# Side-chain replacements in a minibinder against a saccharopine dehydrogenase related protein

Target, a saccharopine dehydrogenase related protein from Lactobacillaceae: MKIIILGAAGQISRQLTERLLKETTHDLTLFARNADTRLQDYAASNRVTLISGDLTDQQAVTNAIAKQDLVYLDFDRLPVVSTVISAMDTNHVKRLIIAGALSIYNEVVGEFGRWNKRMMGEISPERREMINKIENSDLDYTYMRMTWLYNQIGNTRYFTMQKGEQFRGAQVTRQAITQYVLDLIADPTRDLRASVGIAEPGTEDYPKPSFY

Starting minibinder, 75 residues: MTRENLRQRVNNLIEMAYALSEAGDPEDERRVLRPLKAEARRLGLDVSPLDRSPAKTYRDRQRGLAQLDEQLKAA

Predicted complex (target, then binder):
Amino acid sequence: MKIIILGAAGQISRQLTERLLKETTHDLTLFARNADTRLQDYAASNRVTLISGDLTDQQAVTNAIAKQDLVYLDFDRLPVVSTVISAMDTNHVKRLIIAGALSIYNEVVGEFGRWNKRMMGEISPERREMINKIENSDLDYTYMRMTWLYNQIGNTRYFTMQKGEQFRGAQVTRQAITQYVLDLIADPTRDLRASVGIAEPGTEDYPKPSFY
Amino acid sequence: MTRENLRQRVNNLIEMAYALSEAGDPEDERRVLRPLKAEARRLGLDVSPLDRSPAKTYRDRQRGLAQLDEQLKAA
């Protein structure tokens, strides 16, 4: 399968790249600004194509998505999402996995929900429009509503919450997010056209992330 | 705060620097970063990359946090 990783220099993107190369036979296209320097360690792999480009450059993104089977987008801002959706429509590529954020439906409950709202405020109109554009697309999207991220080697534990469920869980590792993305890649029927909350088991009753 | 907890917070804030800079509220930025810098100083870390004011772009803030992250890795 041919997978394009947009925003490939991000922390989750790098972990995903490492796992895909080690555990699968998929071919990877890594798209990022200055990819030839930021991702040069991957240039030696015959399964990796590096593309330097900007996620708001419609022509570059459209050309990069050509003949891809799956798009992973490590960025959730309206100009980039608009560019990617248009590029996928042009190329008839349907599968999109987006690294996004919690708290887009007033779904985060309890003391953690109050803490999160104090830290981040209300959802902006621009972010609301981005979410609407994803949900109104004809893509087989998975929008990942990730809680507060941290790193812990060896901790890949996660659980999911569907749209309409209360969101509980104050933190999740980037390793666990990476595992969820790998699980989606391995099961092409999972969480299609879904907004999925993701958190670490055992943190449902935390009032805030443990590192705060 | 433990050294590991400080590292996790720094690493988390690297990705949040965009939201802090766009908010444009110096008091919110100071409220979030001041306790982090105080703890880093107590641990003997160089916080000068984060003391430059004002933070003009999220990339400036990200670079300062990344430099602090590198110091934390070196221990």

The target site combined basic residues (Arg33, Arg38, Arg77, Arg174), polar residues (Gln11, Asn34, Asn151), the acidic Asp74 and aromatic side chains (Phe75, Tyr150, Phe211, Tyr212). All structures and binding outcomes described here were computed, and none was measured.

Each design was made from, and compared with, the best one so far, termed the reference. The first reference was the starting minibinder, which could not be placed reliably on the target.

## Binder helix 1

With Gln8 to Tyr and Tyr18 to Glu engineered into helix 1, the binder was predicted to be a looser partner. Neither this design nor the reference had a dependable pose, so contacts could not explain the decline. Both replacements were dropped.

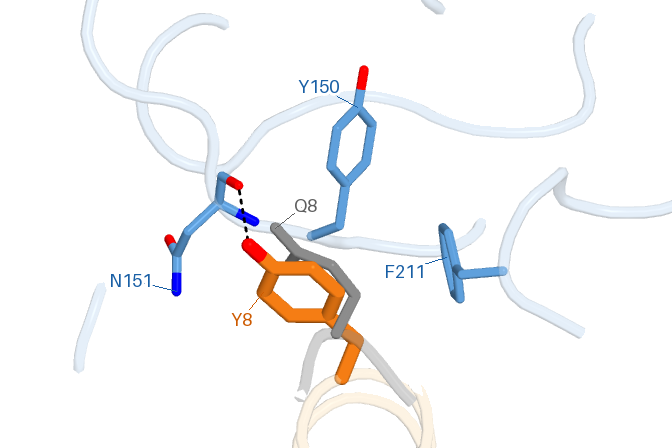
Gln8 to Tyr is shown with the old side chain in gray, the new one in orange, and target Tyr150, Asn151 and Phe211 in blue. Dashes in these pictures mark polar contacts in a single prediction; the description keeps to bonds found in a majority of the models.

The Arg9 to Phe design looked like an improvement in predicted binding. The binder now took a defined pose, with Phe9 against target Met119, Trp148 and Tyr212. A phenyl ring suits such sulfur-containing and aromatic neighbors and probably supplied a hydrophobic anchor. This design became the reference.

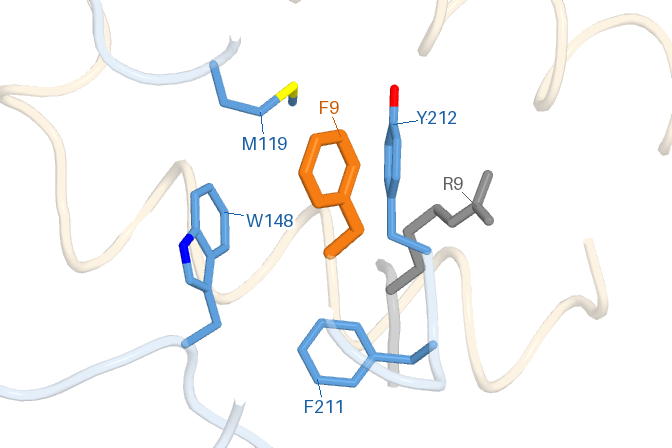
Arg9 to Phe is shown with target Met119, Trp148, Phe211 and Tyr212.

## The periphery of the interface

The binder was next modified through Asp69 to Tyr in helix 3, and its predicted affinity fell sharply. Asp69 had made no persistent contact with the target, and the variant could not be placed reliably. No lost contact accounted for the result, and Asp69 was retained.

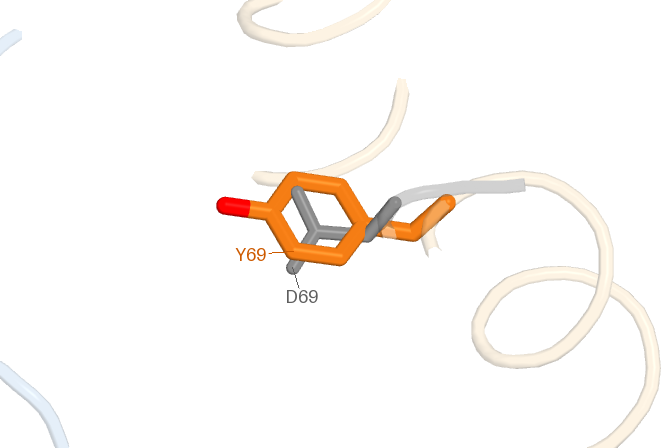
Asp69 to Tyr is shown, with no target residue near enough to draw.

Bearing Arg59 to Ser, also in helix 3, the binder was expected to bind with about the same strength. Arg59 had lain near the likewise positive target Arg33, whereas Ser59 had no regular partner. Any relief of repulsion was apparently too small to matter, and the reference stood.

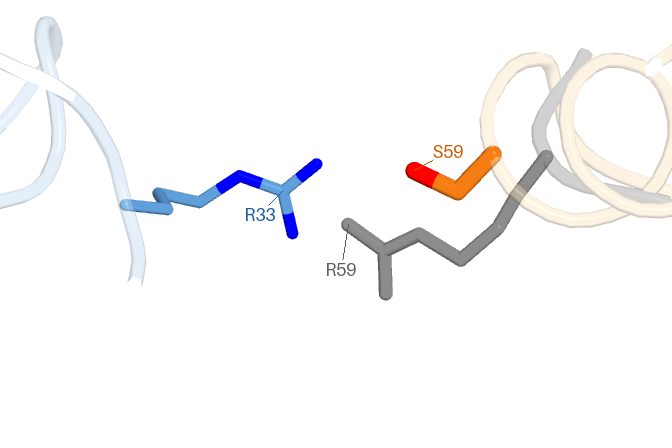
Arg59 to Ser is shown with target Arg33.

Ser21 to Ala, in helix 1, made for a much looser binder in the prediction. Ser21 had not engaged the target consistently, yet removing its hydroxyl left the pose uncertain. A role within the binder's own fold was possible, but the contacts gave no explanation. Serine was kept.

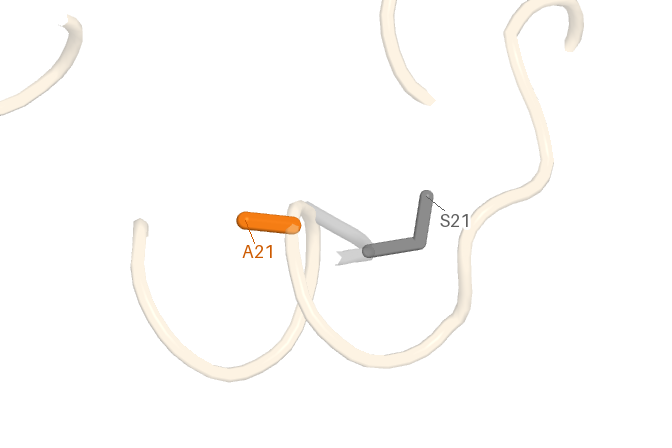
Ser21 to Ala is shown, with no target residue within drawing distance.

Asp28 to Glu, in helix 2, pushed predicted binding steeply downward. Asp28 had no lasting target contact in this pose, and the variant had no trustworthy placement. The replacement preserved the charge and added only a methylene group, so its cost went unexplained. It was discarded.

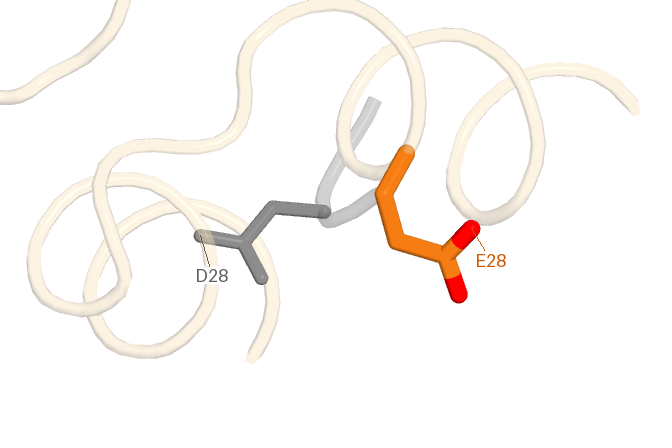
Asp28 to Glu is laid onto the reference pose, with no target residue close enough to appear.

## Around target Met119, Trp148 and Tyr212

When Phe9 to Arg and Tyr58 to Phe were introduced together, the binder became a looser predicted partner. Phe9 had rested on target Met119, Trp148 and Tyr212, while Tyr58 in helix 3 had only grazed target Phe75 and Arg77. The variant lacked a defined pose, as had the earlier Arg9 designs. Loss of the ring at position 9 was a plausible cause, and neither replacement was kept.

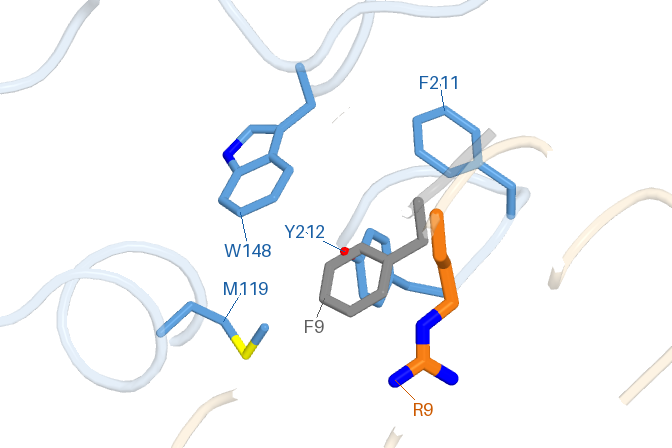
Phe9 to Arg is shown with target Met119, Trp148, Phe211 and Tyr212.

The design combining Gln8 to Phe, Phe9 to Ser and Tyr18 to Arg looked like a large step backward in computed binding. In the reference, Gln8 lay against target Tyr150 and Phe211, Phe9 occupied its hydrophobic patch, and Tyr18 met target Ala101, Met120 and Arg127. Serine may have been too small for that patch, and Arg18 may have been repelled by target Arg127. Without a reliable pose the effects could not be separated, and all three were dropped.

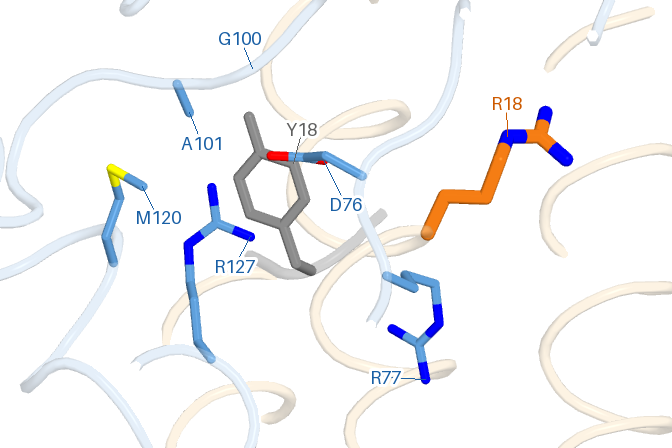
Tyr18 to Arg is laid onto the reference pose among target residues including Arg77, Ala101, Met120 and Arg127.

Through Phe9 to Val and Asn12 to Met, the binder's modelled affinity fell substantially. Asn12 had touched target Trp148 and Leu149 and hydrogen-bonded to the Leu149 backbone. Methionine cannot reproduce an amide's hydrogen bonding, and valine is shorter than phenylalanine and less suited to a helix. Either could have contributed to the unresolved pose, and the reference stood.

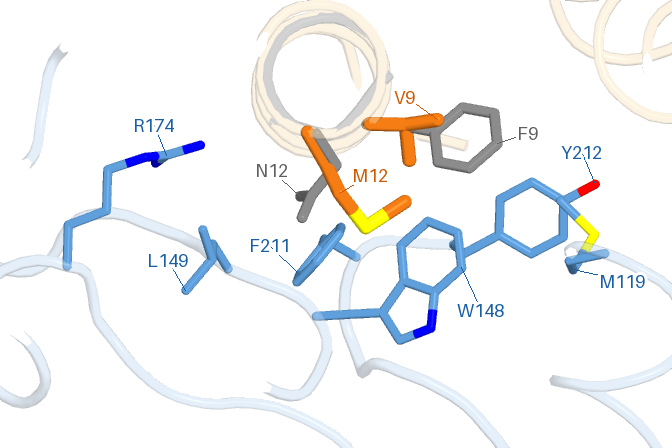
Asn12 to Met and Phe9 to Val are laid onto the reference pose beside target Met119, Trp148, Leu149, Arg174, Phe211 and Tyr212.

Carrying Val32 to Gly in helix 2, the binder was predicted to bind less strongly. Val32 had leaned on target Met119, and the variant had no clear placement. Glycine removed that nonpolar side chain and may also have loosened the helix. Valine was retained.

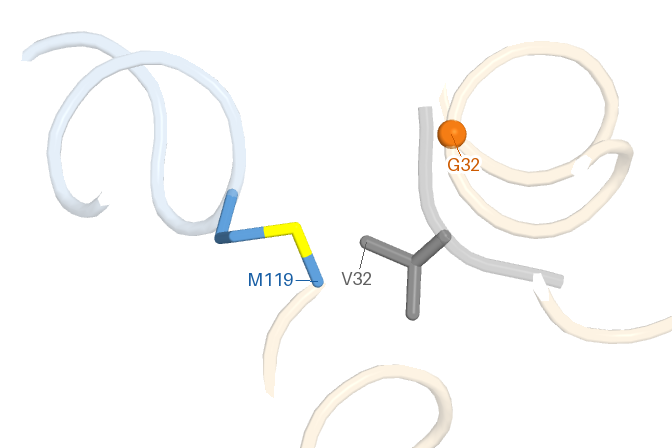
Val32 to Gly is laid onto the reference pose next to target Met119.

Phe9 to Arg together with Leu20 to Ala made the design a much tighter predicted binder than the reference. The pose shifted, and Arg9 lay along target Phe211 and Tyr212, hydrogen-bonding to the Phe211 backbone. Leu20 in helix 1 had lacked a consistent partner, and Ala20 only brushed target Arg77. Binder Asn5 gained a hydrogen bond to the target Ser210 backbone, Asn12 another to target Arg174, and Glu22 a salt bridge with target Arg38. In exchange, Asn12 left target Trp148, and Tyr18 left target Ala101 and Met120.

This design became the reference. It differed from the start only by Ala20, which tied the gain over the start to that replacement. The smaller side chain probably acted indirectly, by permitting a different seating of the helix.

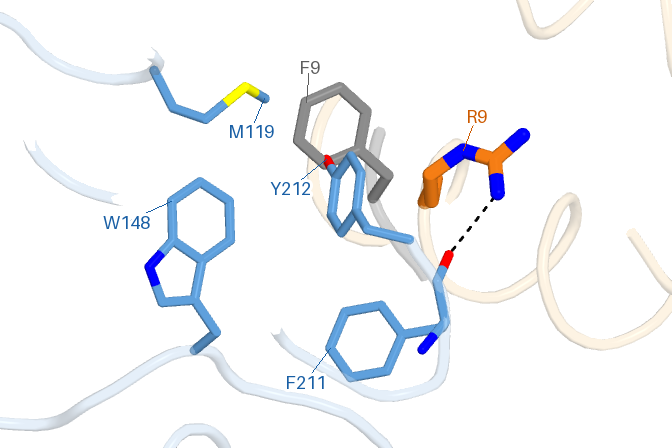
Phe9 to Arg is shown beside target Met119, Trp148, Phe211 and Tyr212.

## Around target Gln11, Arg33 and Phe75

With Ala19 to Glu, Tyr58 to Phe and Arg59 to Ser built in, the binder was predicted to be a tighter partner. Position 19 in helix 1 lay against target Phe75 both before and after. Positions 58 and 59, previously without stable contacts, joined the interface: Phe58 settled against target Arg33, Asn34 and Arg38, and Ser59 hydrogen-bonded to that asparagine. Binder Gln62 also reached target Arg38, and the Glu22 backbone hydrogen-bonded to target Arg33, although Glu15 approached the similarly charged target Asp74.

Adding an acid and removing an arginine plausibly suited this basic region. No replacement was isolated in this pose, and all three passed into the new reference.

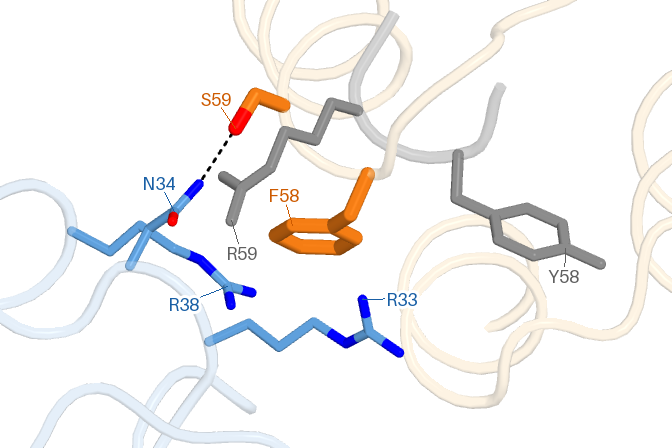
Tyr58 to Phe and Arg59 to Ser are shown with target Arg33, Asn34 and Arg38.

The design with Asn5 to Ser and Glu15 to Tyr, both in helix 1, looked like a major setback for predicted binding. Ser5 still touched target Phe211 but lost the hydrogen bond to the target Ser210 backbone. Glu15 had fitted against target Gly10 and Gln11, hydrogen-bonding to the latter's backbone and side chain, whereas Tyr15 merely skimmed the area. Binder Glu22 also lost its hydrogen bonds with target Arg33. These losses apparently outweighed any relief of repulsion from target Asp74, and the pair was dropped.

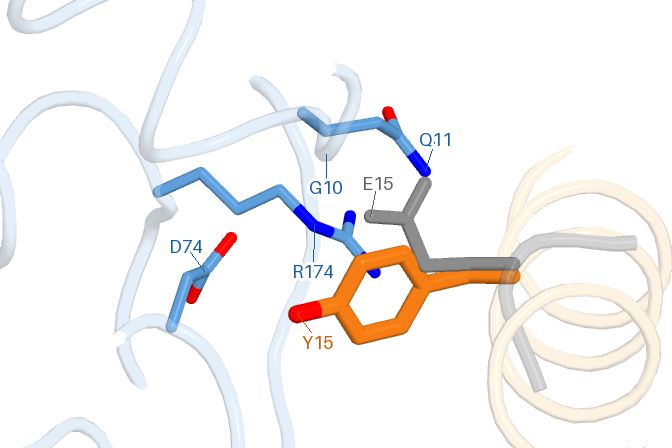
Glu15 to Tyr is shown with target Gly10, Gln11, Asp74 and Arg174.

Helix 1 was then altered through Asn12 to Glu and Glu22 to Gln, and computed affinity dropped steeply. The variant could not be positioned with confidence. Glu12 would lack the donor that Asn12 offered the target Leu149 backbone, and neutral Gln22 could not sustain the salt bridge with target Arg38. Either might have been responsible, and neither was kept.

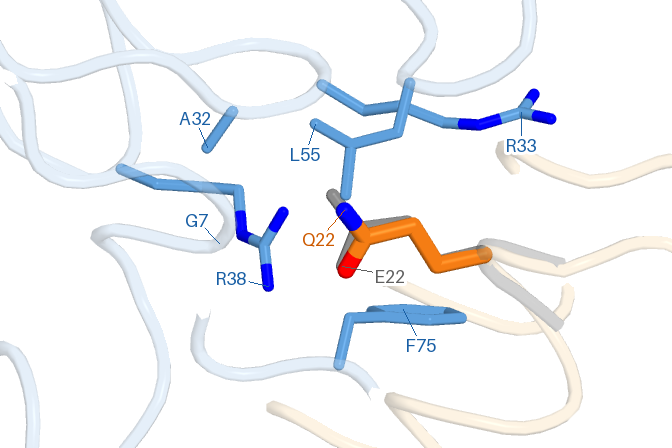
Glu22 to Gln is laid onto the reference pose among target residues including Ala32, Arg33, Arg38 and Phe75.

## Around target Tyr150 and Phe211

Bearing Gln8 to Arg and Arg9 to Leu, the binder was expected to bind far less strongly. Arg8 stayed against target Tyr150 and Phe211 but lacked the hydrogen bond from Gln8 to the target Asn151 backbone. Leu9 still met target Tyr212 but lost both packing and hydrogen bonding with target Phe211. The remaining packing seemed a poor substitute for these bonds, and the reference was unchanged.

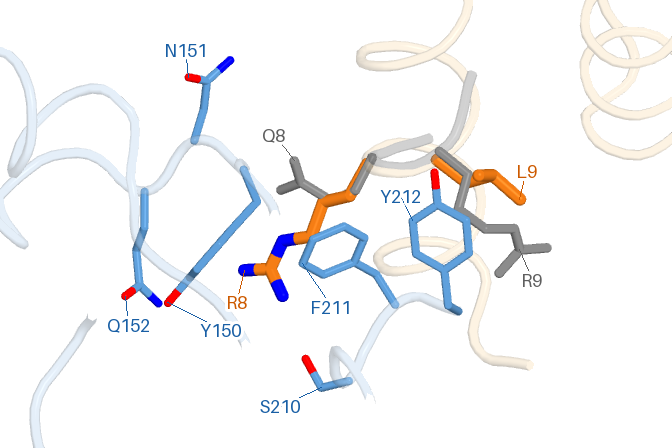
Gln8 to Arg and Arg9 to Leu are shown with target residues including Tyr150, Asn151, Phe211 and Tyr212.

## The whole interface

The best design carried Ala19 to Glu, Leu20 to Ala, Tyr58 to Phe and Arg59 to Ser. It ranked far above the start in predicted binding, and its interface was modelled with confidence.

Final sequence: MTRENLRQRVNNLIEMAYEASEAGDPEDERRVLRPLKAEARRLGLDVSPLDRSPAKTFSDRQRGLAQLDEQLKAA

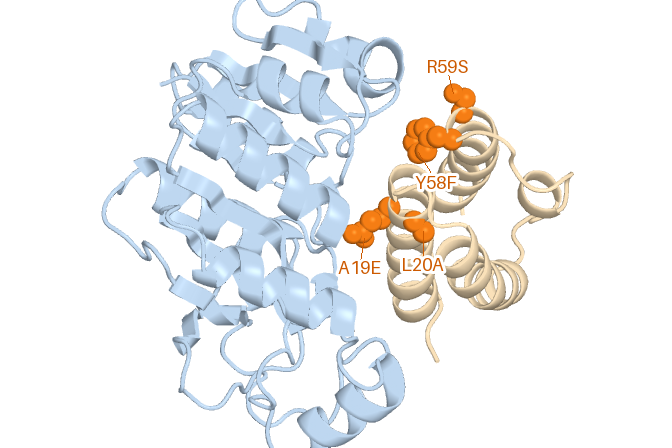
The final complex is shown with the target in pale blue, the binder in pale orange and side chains that differ from the start as orange spheres.

The predictions favored a binder whose helix 1 carried most of the interface through polar side chains. Amides at positions 5, 8 and 12 and arginine at 9 hydrogen-bonded to the target backbone, while Asn11 and Glu15 engaged target Gln11. Acids complemented the target's arginines, with binder Glu22 paired to Arg38, and binder Asp25 and Asp28 to Arg77. Alanine was preferred to leucine at binder position 20, and Glu19, aromatic Phe58 and small, polar Ser59 were favored as a group.

The predictions disfavored combinations that removed the hydrogen-bonding groups of helix 1, even where some packing survived. In the earlier pose, they also disfavored Ala21, Glu28, Gly32 and Tyr69 in the binder, so neither a conservative replacement nor a position without target contacts could be assumed harmless.